Designing a minibinder for a DDE transposase family protein

The target is a DDE transposase family protein from Cyanophyceae.

Target sequence: MSDQSAQNDIRDRGDRSVEQWFICKRDTGICEIIKADNKESIANSVETWGGFASQGEAIAKRIGLIRAGKCQPL

Starting binder sequence: SEEELEEELEEELEELIEELFRERRRLERYAEEMSVERLERALERFKEIFERAVEVASKMKEIPSKPAKTLEMMAVIIYQFERLVKELKAAQ

Here is the predicted structure of the unmutated complex.
């Protein structure tokens, strides 16, 4: 089977801070897409997915989570 | 250029969303007619367009709020029609 490869290396090259996004589940079940620099919001979430390199990737993942019943739609 | 690519993705997303609204009207019509086979086929077409729209969205650096919320609404619509198809089949 495949081992853990360099996929665990999520560090950016260059200035990629604006490109890191997380999905943060609130206790209401609604999932918010939060920039990585908002560390307090990320730390206070019930459950977290990401980092994503773009907002589009985060949005696509949130849609999948809504369809899976893990996030309430807005 | 990078801006041109992002604009092309945004245009494609809007076109796909417009197509989803047109297909939603077809879903609603077939549901009213209780045409289970037509509804099921239309739902599969709707899901195919939706998956393409999500794929396009996943390639964008940023997505305007309105299209993003619309895609979330379409995910709920898929769930609702999937349930309806199951109910109609159980009634046959």
């Amino acid at each position: 089977m495949s081992d853990q490869s360099a996929q665990n290396d999520i560090r950016d090259r260059g200035d990629r801070s604006v490109e890191q996004w997380f999905i943060c589940k609130r206790d209401t079940g609604i999932c918010e897409i939060i920039k990585a620099d908002n560390k307090e919001s990320i730390a206070n979430s019930v459950e977290t997915w990401g980092g994503f390199a773009s907002q589009g990737e985060a949005i696509a993942k949130r849609i999948g989570l809504i369809r899976a019943g893990k996030c309430q739609p807005l | 250029s990078e801006e041109e690519l992002e604009e092309e993705l945004e245009e494609e997303l809007e076109e796909l969303i417009e197509e989803l609204f047109r297909e939603r009207r077809r879903l609603e019509r077939y549901a009213e007619e209780m045409s289970v086979e037509r509804l099921e086929r239309a739902l599969e077409r709707f899901k195919e367009i939706f998956e393409r729209a999500v794929e396009v969205a996943s390639k964008m650096k940023e997505i305007p709020s309105k299209p993003a919320k619309t895609l979330e609404m379409m995910a709920v619509i898929i769930y609702q029609f999937e349930r309806l198809v199951k109910e109609l089949k159980a009634a046959q």

All structures here are computed, and the effect of each change is inferred from those predictions rather than measured.

Round 1. What happens if we change leucine 71 to glycine in the binder's third helix?

Prediction: The variant is expected to be a much weaker binder. Leu71 rests against target Ile63, and with glycine there the binder cannot be placed reliably. Glycine removes the hydrophobic side chain and tends to loosen helices, either of which could explain the loss.

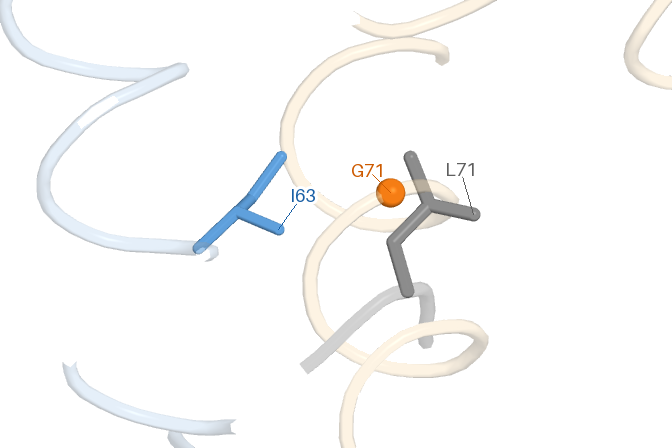
Leucine 71 to glycine near target Ile63, with the old side chain gray, the new one orange and target residues blue. Each close-up shows one of several predicted models, with close polar atoms joined by dashes; the text follows the consensus of the predictions, so the two can differ.

Round 2. What about glutamate 72 to phenylalanine together with alanine 75 to glycine, in the same helix?

Prediction: Predicted affinity decreases sharply. Binder Glu72 forms a salt bridge with target Arg62 and lies against target Ile66, while binder Ala75 touches target Arg67. The pair removes a negative charge and a methyl group, and no dependable complex emerges. This round alone cannot divide the blame.

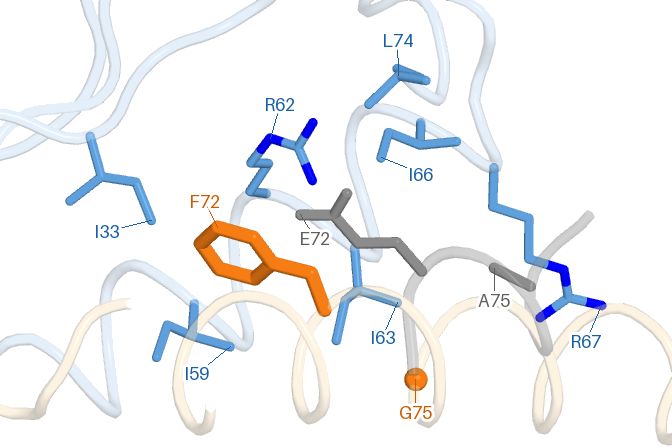
Glutamate 72 to phenylalanine and alanine 75 to glycine, with target residues including Arg62, Ile66 and Arg67.

Round 3. How does lysine 61 to threonine fare, in the loop between the binder's second and third helices?

Prediction: It is predicted to bind far worse. Lys61 makes a backbone-to-backbone hydrogen bond with target Gln55, and the variant has no trustworthy position on the target. Threonine has the same backbone groups, so that contact does not explain the result.

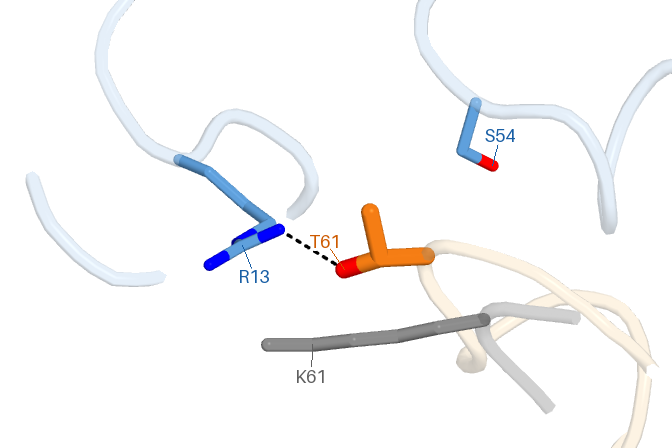
Lysine 61 to threonine, with target Arg13 and Ser54.

Round 4. Next door in the loop, what does methionine 60 to valine do?

Prediction: It is predicted to weaken binding greatly. The backbone of Met60 hydrogen-bonds to target Ser54 and to the backbone of target Gly56, whereas the valine variant's placement is uncertain. Methionine's flexible side chain may help the loop take a suitable shape, which a short, branched one could disturb.

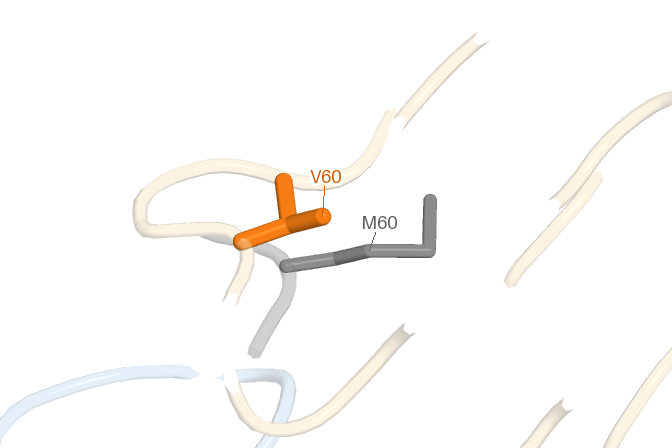
Methionine 60 to valine, with no target residue close enough to be drawn.

Round 5. And if we change methionine 60 to tyrosine?

Prediction: This is predicted to be very harmful. No reliable arrangement replaces the one with hydrogen bonds to target Ser54 and Gly56. With both a smaller side chain and a bulky ring faring poorly, methionine's slender shape may matter, though backbone contacts cannot establish that.

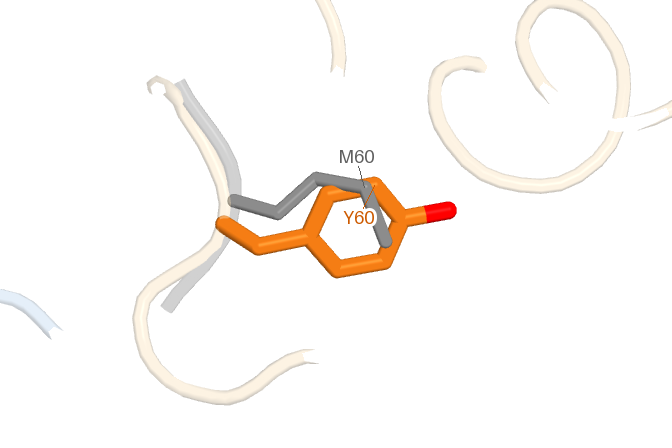
Methionine 60 to tyrosine, with no target residue near enough to show.

Round 6. What does glutamate 72 to phenylalanine do alone?

Prediction: The variant is predicted to bind worse. Binder Phe72 settles against target Ile59, Arg62 and Ile63, but gives up the salt bridge and the contact with target Ile66. Binder Phe50 also loses target Arg67, and binder Ala68 loses target Ile59. The ring's new contacts apparently do not repay these losses. The drop is milder than in round 2, suggesting that Gly75 added harm in that pairing.

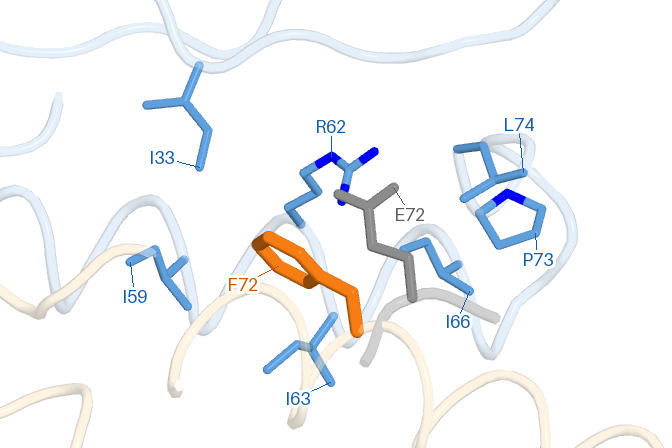
Glutamate 72 to phenylalanine, with target residues including Ile59, Arg62, Ile63 and Ile66.

Round 7. What follows from lysine 61 to isoleucine in the loop, plus lysine 69 to arginine in the third helix?

Prediction: The pair is predicted to be harmless, with no clear gain, and the parent sequence stays as it is. Binder Ile61 keeps the backbone hydrogen bond to target Gln55, and neither residue at binder position 69 has a lasting target contact. Lysine is thus dispensable at 61 in this setting. Isoleucine branches near the backbone just as threonine does, so branching alone cannot explain round 3.

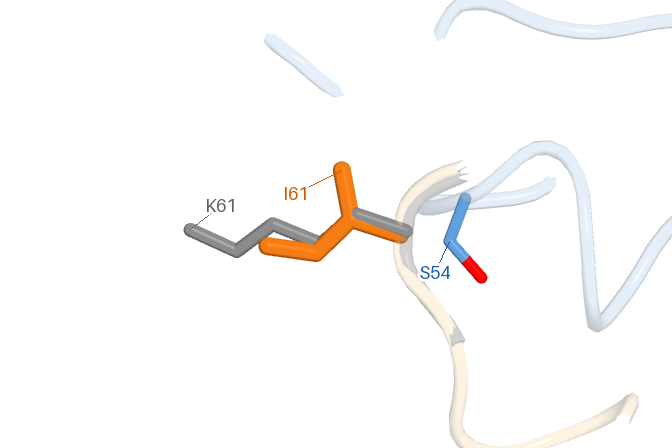
Lysine 61 to isoleucine, with target Ser54.

Round 8. Suppose we combine methionine 60 to aspartate with leucine 71 to tyrosine?

Prediction: Predicted affinity falls steeply, and how the chains meet becomes unclear. One change puts a charge in the loop that bonds to target Ser54 and Gly56. The other puts a large ring where leucine met target Ile63. Both binder positions have already proved sensitive, so either could be responsible.

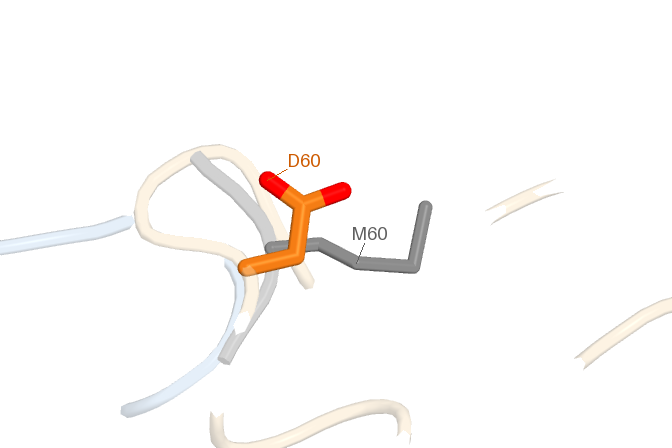
Methionine 60 to aspartate, laid onto the parent's pose, with no target residue close enough to be drawn.

Round 9. How about isoleucine 63 to histidine in the binder's loop, with alanine 75 to tryptophan?

Prediction: The combination is expected to be a far weaker binder, with no credible docking. The binder's Ile63 lies against target Gly56 and Ile59, and its backbone hydrogen-bonds to target Gln55. Histidine may be too polar for this spot, or tryptophan may crowd target Arg67. The two effects cannot be separated.

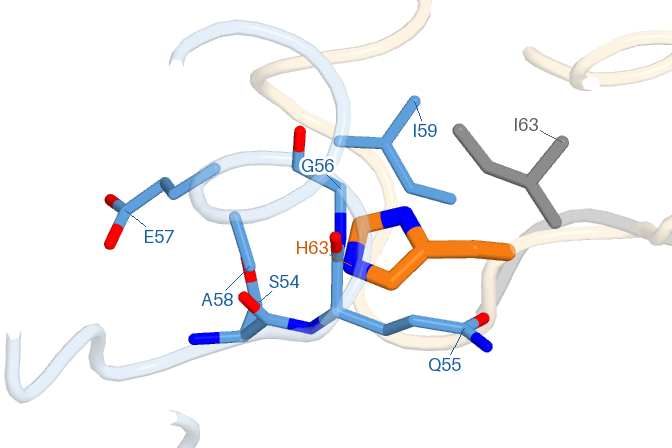
Isoleucine 63 to histidine, laid onto the parent's pose, with target residues including Gln55, Gly56 and Ile59.

Round 10. What is the effect of leucine 71 to isoleucine?

Prediction: It is predicted to weaken binding severely. The side chain keeps its size and hydrophobicity, yet the complex that held it against target Ile63 is no longer dependable. Together with the glycine result, this suggests that the site needs leucine's particular shape, or its greater comfort in a helix.

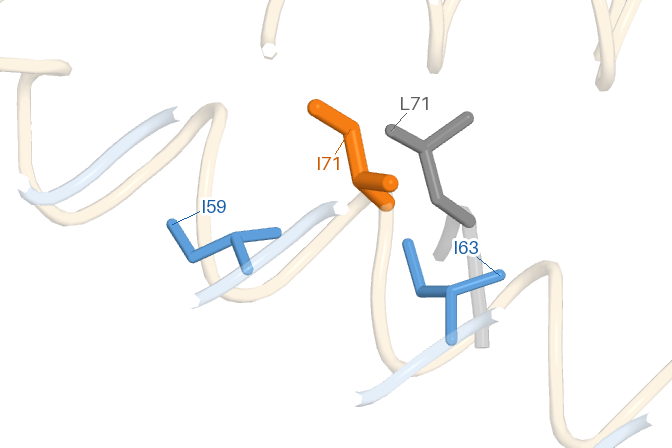
Leucine 71 to isoleucine, with target Ile59 and Ile63.

Round 11. In the binder's second helix, what does valine 54 to leucine do?

Prediction: Predicted affinity decreases. Leu54 touches target Ala60 and Ile63, as valine did. However, binder Met60 loses its hydrogen bond to target Gly56, and binder Ile63 loses its bond to target Gln55. The longer side chain may nudge the chains apart, so that the cost appears in the loop.

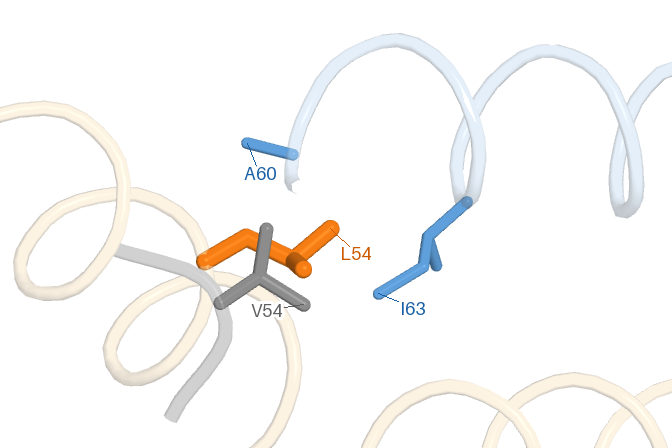
Valine 54 to leucine, with target Ala60 and Ile63.

Round 12. What if alanine 68 to glycine accompanies alanine 75 to glutamate in the third helix?

Prediction: The pair is predicted to be strongly harmful, leaving the binder's position unresolved. Gly68 lacks the methyl group that met target Ile59. Glu75 could in principle pair with target Arg67, but it needs more room than alanine. Either lost hydrophobic contact or crowding could be the cause.

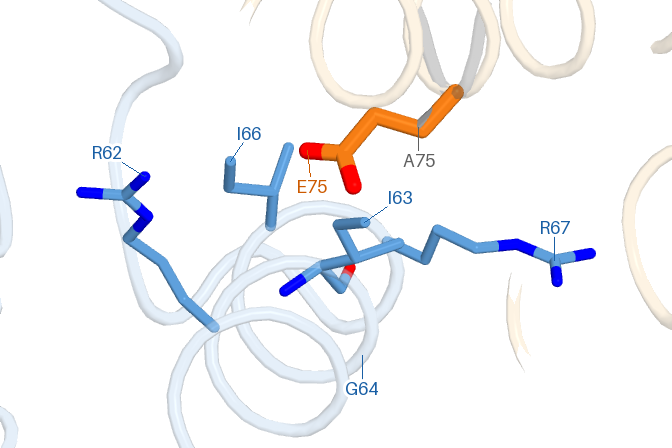
Alanine 75 to glutamate, laid onto the parent's pose, with target residues including Ile63, Ile66 and Arg67.

Round 13. Farther along that helix, how does tyrosine 79 to histidine fare?

Prediction: It is predicted to bind better, and His79 joins the parent sequence. Neither the tyrosine nor the smaller histidine ring holds a persistent contact with the target, so the contacts leave this gain unexplained.

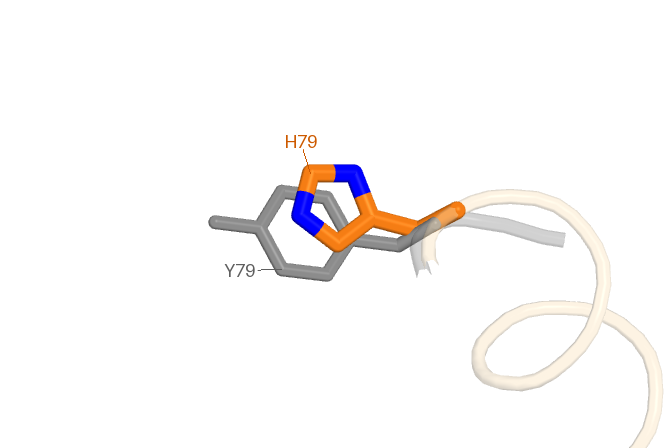
Tyrosine 79 to histidine, with no target residue close enough to be drawn.

Round 14. What happens with isoleucine 63 to glutamate in the binder's loop?

Prediction: This variant is predicted to bind much worse than the new parent, and it cannot be positioned with confidence. A charged group replaces the hydrocarbon that covered target Gly56 and Ile59. Burying a charge is costly, so this patch probably needs a nonpolar partner, which also fits the histidine variant in round 9.

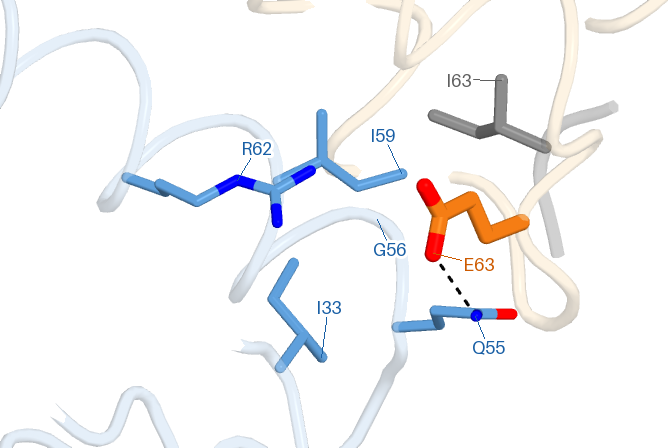
Isoleucine 63 to glutamate, with target residues including Gln55, Gly56 and Ile59.

Round 15. What about phenylalanine 50 to tryptophan in the second helix, with alanine 68 to valine in the third?

Prediction: Predicted affinity decreases greatly, and no convincing complex forms. Binder Phe50 lies against target Ile63 and Arg67, and binder Ala68 against target Ile59. Both replacements add bulk, and tryptophan's double ring may not fit, but neither change is tested alone.

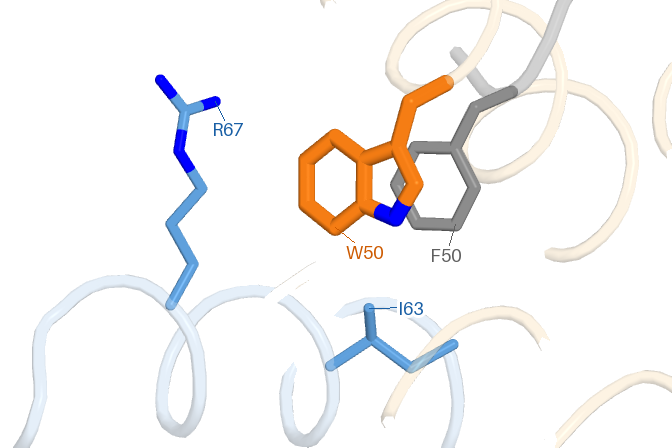
Phenylalanine 50 to tryptophan, with target Ile63 and Arg67.

Round 16. What does alanine 57 to valine do in the second helix?

Prediction: It is predicted to strengthen binding, and Val57 is carried forward alongside His79. Alanine only grazes target Gly56, whereas valine sits against both Gly56 and Ile59 of the target. Its extra methyl groups probably fill spare room on this nonpolar patch, outweighing a contact lost between binder Glu72 and target Leu74.

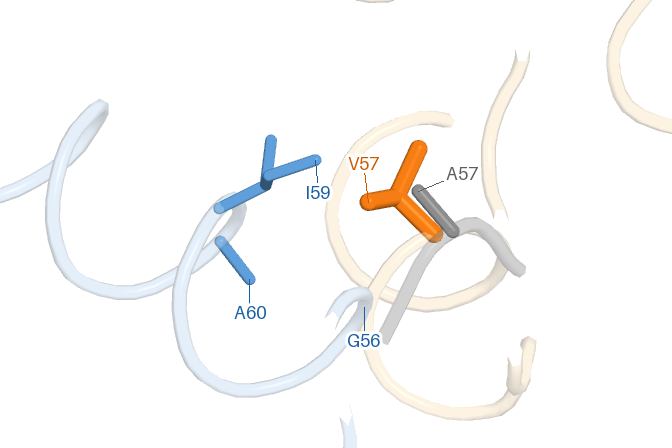
Alanine 57 to valine, with target Gly56, Ile59 and Ala60.

Round 17. How does alanine 68 to isoleucine fare together with alanine 75 to glycine?

Prediction: The variant is expected to be a stronger binder, and both changes enter the parent sequence. Binder Ile68 keeps the contact with target Ile59 and extends to target Ile63, while binder Gly75 only brushes target Arg67. Binder Ile78 now meets that arginine, binder His79 hydrogen-bonds to its backbone, and binder Ser58 reaches target Glu57. In exchange, binder Val54 loses target Ile63, binder Val57 loses target Gly56, and binder Lys61 loses its backbone bond to target Gln55.

The binder may be settling differently, with more bulk at 68 and less at 75. Neither change can take the credit alone, and since Val68 and Gly75 each appeared in unfavorable pairs, their neighbors probably matter.

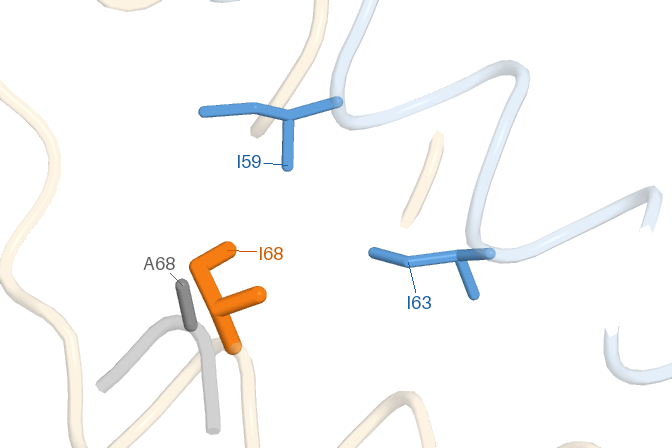
Alanine 68 to isoleucine, with target Ile59 and Ile63.

The best design overall comes from round 17 and carries Val57, Ile68, Gly75 and His79. It is predicted to bind far better than the starting design, and its interface is modelled with confidence.

Final binder sequence: SEEELEEELEEELEELIEELFRERRRLERYAEEMSVERLERALERFKEIFERAVEVVSKMKEIPSKPIKTLEMMGVIIHQFERLVKELKAAQ

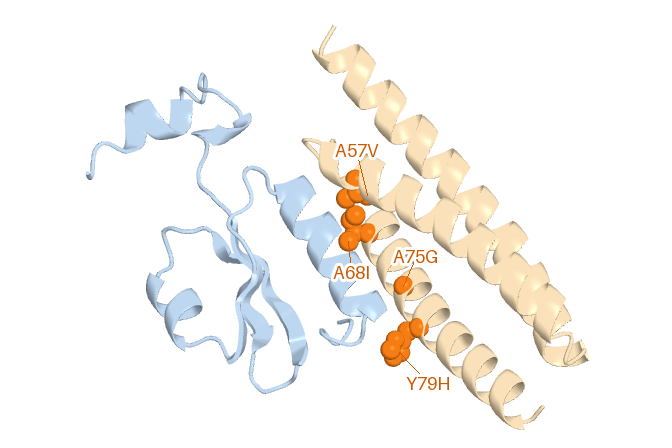
The whole final complex, with the target pale blue, the binder pale orange and the side chains that differ from the start as orange spheres.

What does this target want from a binder? The predictions favor closely fitted nonpolar side chains over the target helix bearing Ile59, Ala60 and Ile63. Binder Val57, Ile63 and Ile68 cover target Ile59, binder Phe50, Ile68 and Leu71 cover target Ile63, and binder Val54 meets target Ala60. Binder Val76 extends the contact to target Pro73.

Around this patch, the predictions favor acidic partners for the target's arginines. Binder Glu72 pairs with target Arg62, and binder Glu51 and Glu82 pair with target Arg67. That arginine also touches binder Phe50, Ile78 and Lys47, although the lysine brings a like charge close. Histidine suits binder position 79, where it bonds to the arginine's backbone in a design that pairs Gly75 with Ile68.

In the binder, the predictions argue against replacing Leu71, even with isoleucine, putting a charge at 63, lengthening Val54, trading Glu72 for an aromatic ring, or placing threonine at 61. They also favor keeping Met60, although its early hydrogen bonds do not feature in the final interface. Larger residues at 50 and 75 deserve caution, but they were tried only alongside other changes.